# Designing a minibinder against a Pseudomonas DUF1652 protein

The target was a DUF1652 domain-containing protein from Pseudomonas, and the sequence used may represent one domain of it.

Target sequence: MFSHNELRHILEKAFAPTPCRCTISQEGTITLELLNPESHARELLVPGIPVASLTGGRDLAALVRDVKERASRRHAAAADPVKRQG

Its site combined helical residues (E6, H9, I10, K13, A14, G57, R58, L60, A61 and V64) with loop residues (M1, F2, A16, T55 and G56). The starting design, an 87-residue minibinder, met this surface mainly through its second, third and fourth helices.

Starting design: PSLAQYEKLLSLVEDFKKKDPYQKVVIFGEIIPAITEIESFLSDEDKAELEKQKEIADNPAEIMKVVREDDSEFVAFAEKILAKMAA

All structures and binding effects described here were computed, and none was measured. Each variant carried one replacement in the binder and was compared with the parent, the best design up to that point.

## Charged contacts with the target's R58 and K13

D58H was predicted to diminish binding. The aspartate, in the binder's third helix, had formed a salt bridge with the target's R58, whereas histidine only grazed the target's T55. The binder's I32 and K54 also lost hold of that arginine, and its I63 left the target's G56, suggesting a disturbance beyond the charge pair. The starting design remained the parent.

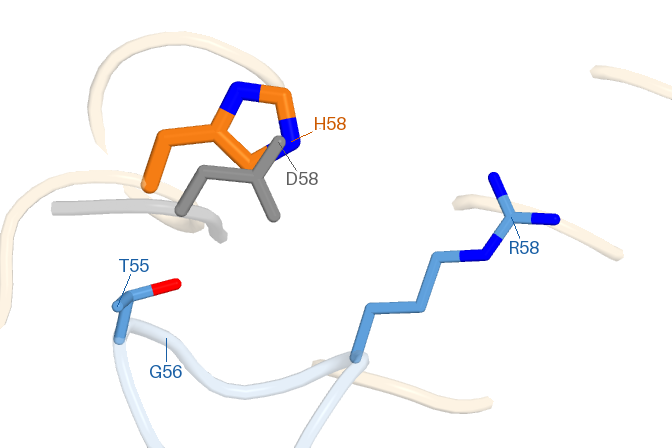
D58H beside the target's T55, G56 and R58, with the old side chain in gray, the new one in orange and target residues in blue. Dashes in these pictures mark polar contacts in a single prediction; the text follows the consensus of the predictions, so the two can differ.

D20Y, in the loop before the second helix, was predicted to be harmful. Aspartate had lain against the target's K13 and paired with its charge. Tyrosine found no lasting partner, so the missing salt bridge was the likeliest cost, and the replacement was dropped.

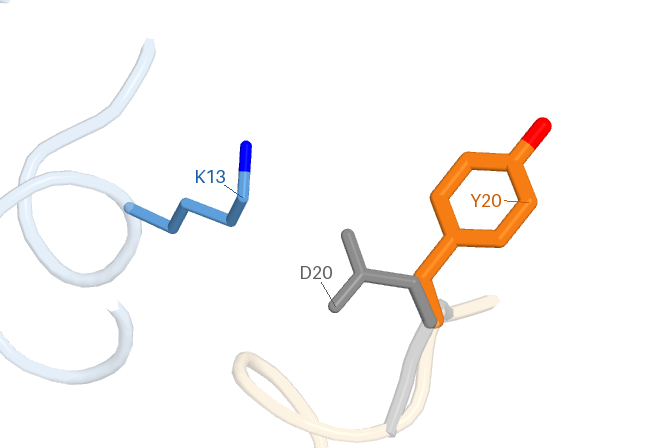
D20Y shown with the target's K13.

## The target's helical face and glycine pair

For I63S, the prediction was that binding would be greatly diminished. Isoleucine in the fourth helix had rested on the target's G56, while serine merely brushed the target's F2. Glycine leaves backbone exposed for a neighbor to cover, and a small polar side chain probably did that poorly. Although the binder's P33 gained contact with the target's R58, the parent stayed.

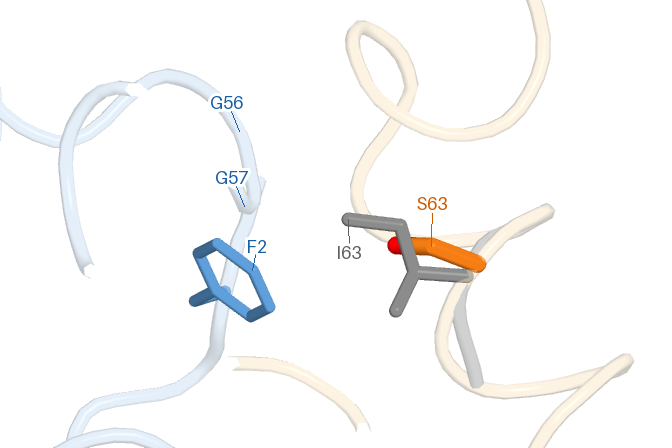
I63S near the target's F2, G56 and G57.

Y22L was predicted to be very harmful and was set aside. The tyrosine, in the second helix, had spread across the target's H9, I10 and K13. Leucine retained H9 and I10 but no longer reached the lysine. An aromatic ring offers a broad face to both histidine and the aliphatic stretch of lysine, which a branched chain may have been unable to match.

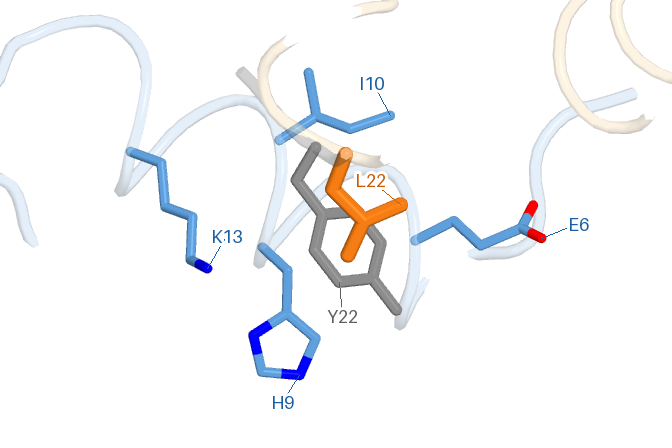
Y22L against the target's E6, H9, I10 and K13.

A turn along the same helix, V26A was predicted to diminish binding. Valine had nestled against the target's A61 and V64, but alanine made only glancing contact with the target's G57 and A61. Contacts also shifted around the binder's P33, K54 and I63. Removing two methyl groups probably left this nonpolar patch underfilled, and valine was kept.

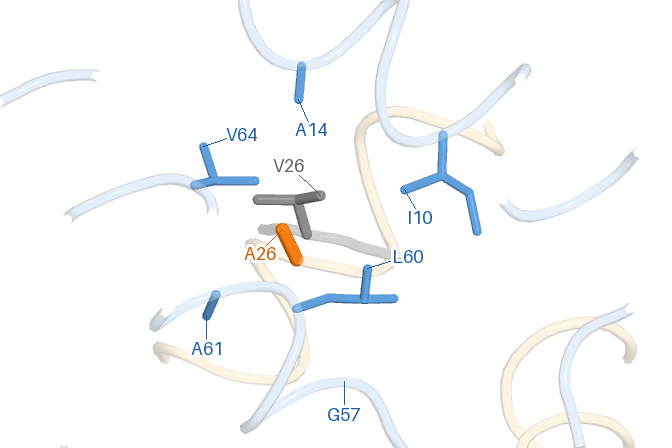
V26A among the target's I10, A14, G57, L60, A61 and V64.

V26E was predicted to be strongly harmful. Glutamate still met the target's V64 but lost A61, and it gained no salt bridge. Placing a carboxylate among nonpolar residues costs hydration, a plausible reason why it fell further below the parent than alanine had.

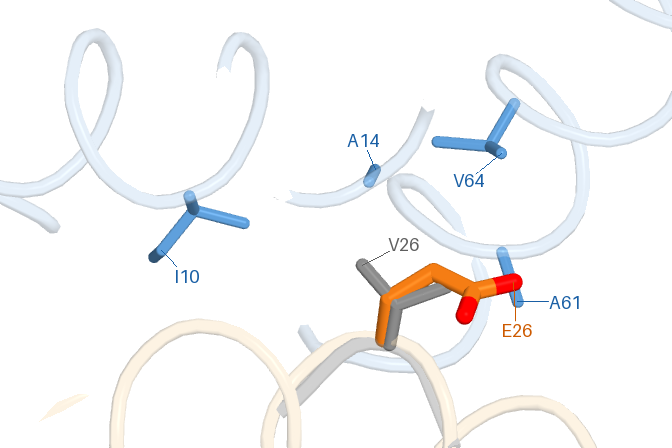
V26E facing the target's I10, A14, A61 and V64.

Y22V was also predicted to be harmful, though less so than leucine at this position. Valine preserved the tyrosine's contacts with the target's H9, I10 and K13, while the binder's D20 stopped lying closely against that lysine. Reaching the same residues was apparently insufficient without the ring's surface area, and tyrosine stayed.

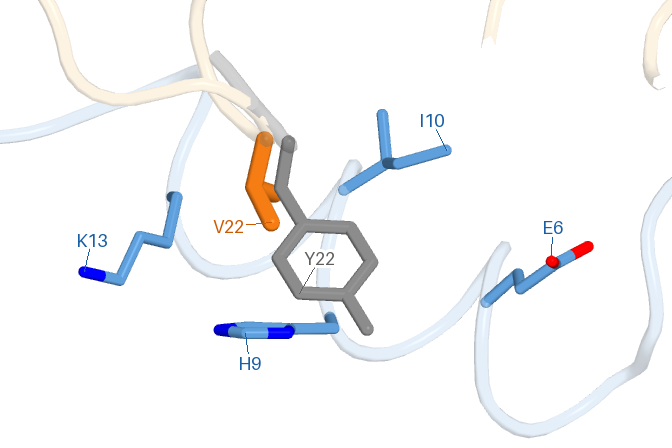
Y22V with the target's E6, H9, I10 and K13.

I63L was predicted to boost binding, and this variant became the parent. Isoleucine's contact with the target's G56 gave way to light touches on the target's F2 and G57, which hardly explained the gain. Leucine suits a helix better than β-branched isoleucine and retains the nonpolar bulk that serine lacked, so it may have supported the binder's own structure.

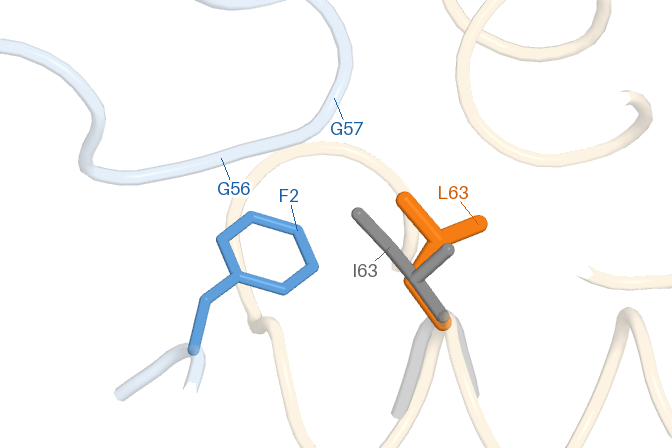
I63L beside the target's F2, G56 and G57.

## Around the target's R58 and F2

On the new parent, I32Q was predicted to diminish binding. Isoleucine in the second helix had leaned against the target's R58, which glutamine only skimmed. Arginine has a hydrocarbon stem as well as a charged tip, and a compact nonpolar neighbor probably fitted it better than a flexible amide. Isoleucine was retained.

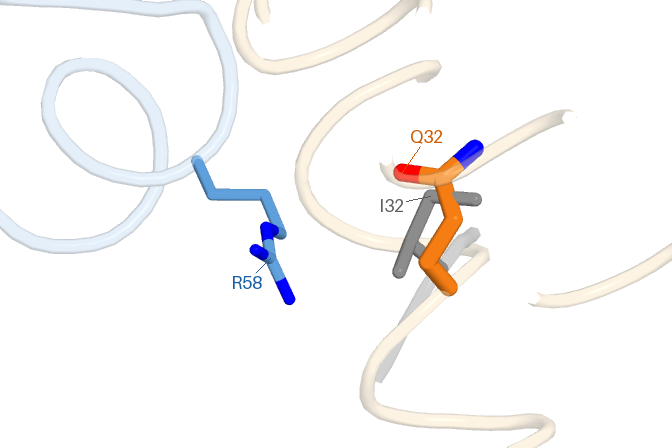
I32Q next to the target's R58.

M64F was predicted to be harmless, leaving binding about unchanged. Methionine in the fourth helix had contacted the target's F2, and phenylalanine did the same while also reaching the target's E6. Either large nonpolar side chain seemed adequate beside F2. With no advantage from the extra contact, the replacement was not carried forward.

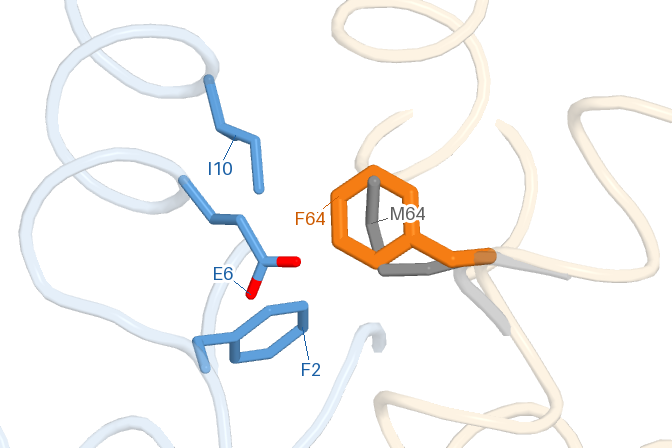
M64F near the target's F2, E6 and I10.

D58A was likewise predicted to be harmless, and the parent stood. Alanine gave up the salt bridge to the target's R58 and just grazed the target's T55 and G56. The binder's I32 and K54 left the arginine, while its P33 moved into contact. Separating the like charges of lysine and arginine may have offset the loss. The salt bridge thus looked dispensable in this parent, and the earlier penalty for histidine may have reflected its bulk or the different parent.

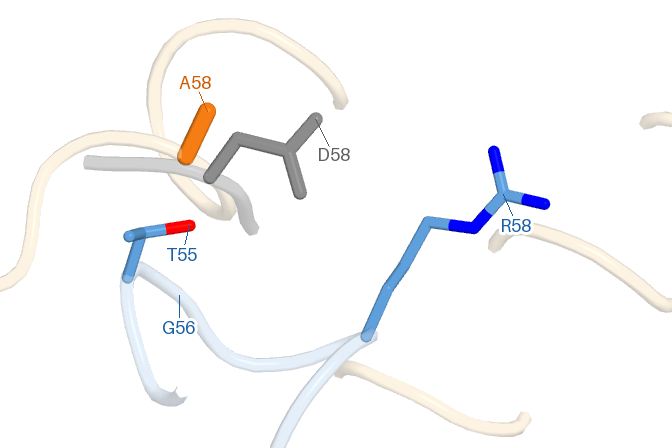
D58A with the target's T55, G56 and R58.

## The target's N-terminus

P60F was predicted to diminish binding sharply. Proline, early in the fourth helix, had sat against the target's M1 and F2. Phenylalanine kept F2 and reached the target's L54, T55 and G56, but it lost M1, and the binder's V25 parted from F2. The larger ring may have upset a snug arrangement, and it was rejected.

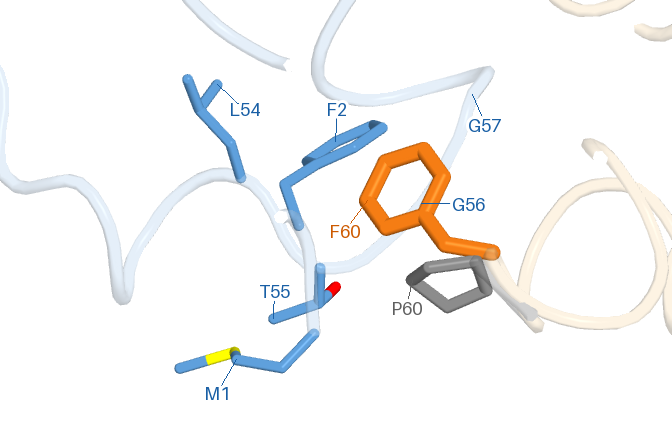
P60F among the target's M1, F2, L54, T55, G56 and G57.

P60T, too, was predicted to be very harmful. Threonine maintained contact with the target's M1 and F2 and even added a hydrogen bond to the M1 backbone, so the contacts did not account for the loss. Because threonine is small, crowding was unlikely to be the whole story here. Proline, which stayed, may have mattered for its rigid backbone.

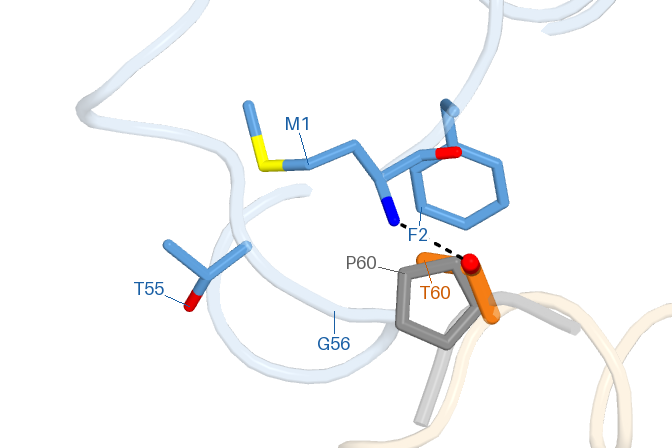
P60T beside the target's M1, F2, T55 and G56.

With P60Y, binding was again predicted to be greatly diminished. Tyrosine held on to the target's M1 and F2 and hydrogen-bonded to the target's E6, which the binder's Y22 now also touched. All three replacements had offered new interactions, yet none displaced the parent. The simplest inference was that proline's compact ring and constrained backbone shaped the start of this helix to fit the target.

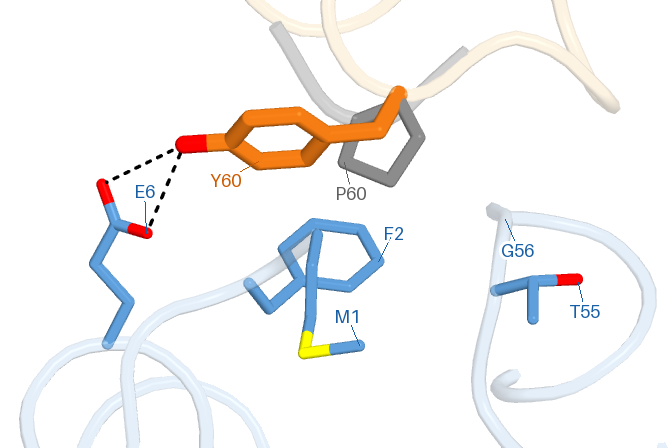
Close-up of P60Y with the target's M1, F2, E6, T55 and G56.

V25M, in the second helix, was predicted to be highly harmful and was discarded. Methionine touched the target's F2 and I10, as valine had, but the binder's M64 lost its contact with F2. The longer side chain may have intruded on space that the binder's second and fourth helices shared around that phenylalanine.

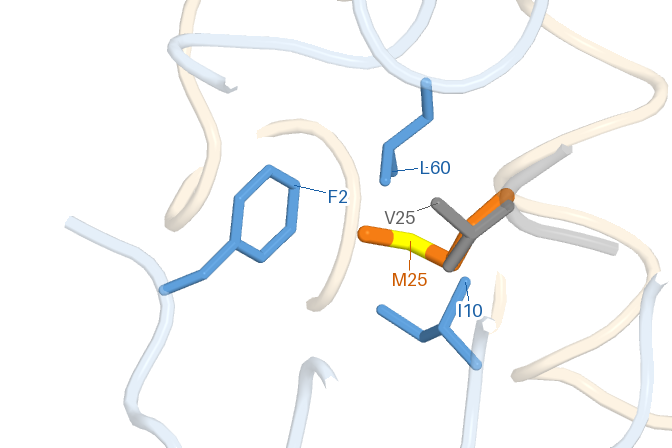
V25M against the target's F2, I10 and L60.

## The binder's first helix and the edge by the target's R58

A4E was predicted to be helpful, and it joined I63L in the parent. Neither alanine nor glutamate at this position in the first helix made a persistent contact with the target. The binder's P33 came to rest on the target's R58, but that had also happened in variants that brought no gain, so the contacts left the result unexplained. Glutamate near a helix's N-terminus can interact favorably with the helix dipole and may have steadied the binder.

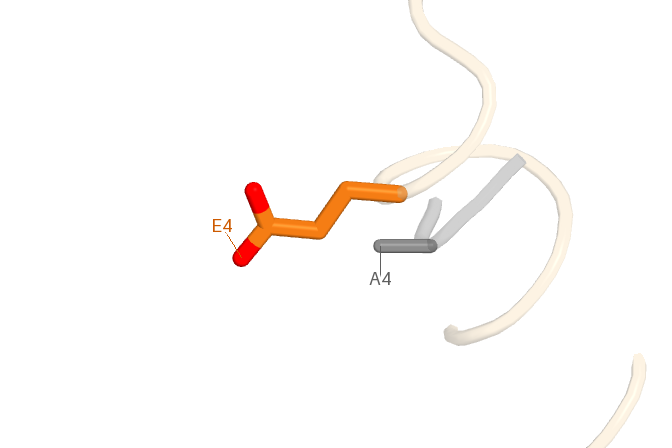
A4E, with no target residue close enough to be drawn.

I32M was predicted to diminish binding relative to that parent. Where isoleucine had lain against the target's R58, methionine made no sustained contact, and the binder's P33 and K54 lost the arginine as well. Together with the glutamine result, this suggested that a short, branched shape mattered and that nonpolar character alone was insufficient. The replacement was not kept.

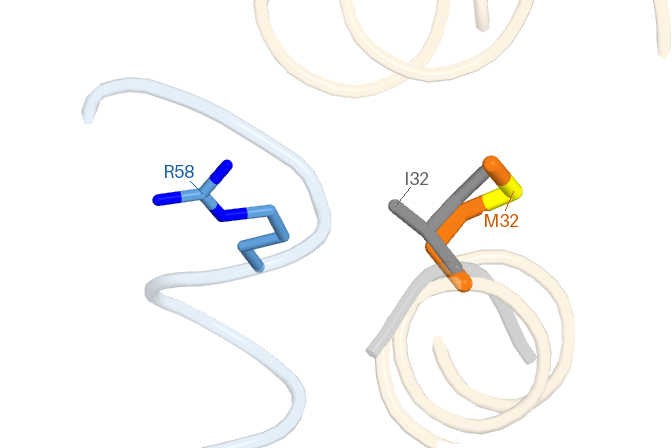
I32M shown with the target's R58.

## The complex and what the target favors

The best design overall was I63L+A4E, which was predicted to bind better than the start and had a confidently modelled interface. Its R68 formed a salt bridge with the target's E6, although no variant tested that contact.

Final design: PSLEQYEKLLSLVEDFKKKDPYQKVVIFGEIIPAITEIESFLSDEDKAELEKQKEIADNPAELMKVVREDDSEFVAFAEKILAKMAA

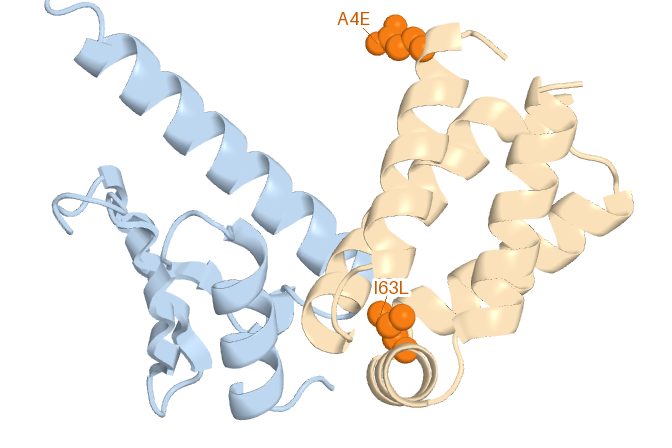
The whole final complex, with the target in pale blue, the binder in pale orange and the I63L+A4E side chains as orange spheres.

The predictions favored a closely fitted, largely nonpolar center. On the binder, that meant proline at position 60 against the target's M1 and F2, valine at 25 against its F2 and I10, and valine at 26 against its A61 and V64. Tyrosine was preferred at 22, across the target's H9, I10 and K13. Position 64 accepted methionine or phenylalanine, while 63 did best with leucine.

Toward the edges, the predictions favored aspartate at binder position 20 for the target's K13 and isoleucine at 32 for the target's R58. Position 58 tolerated alanine in place of aspartate, and glutamate at 4 helped from outside the interface.

The changes to avoid, by these predictions, were replacing the binder's P60, trading its Y22 for an aliphatic residue, lengthening 25 or 32, shrinking or charging 26, and putting serine at 63, tyrosine at 20 or histidine at 58. Added contacts and hydrogen bonds were a poor guide, and preserving the fit of compact side chains appeared to matter more.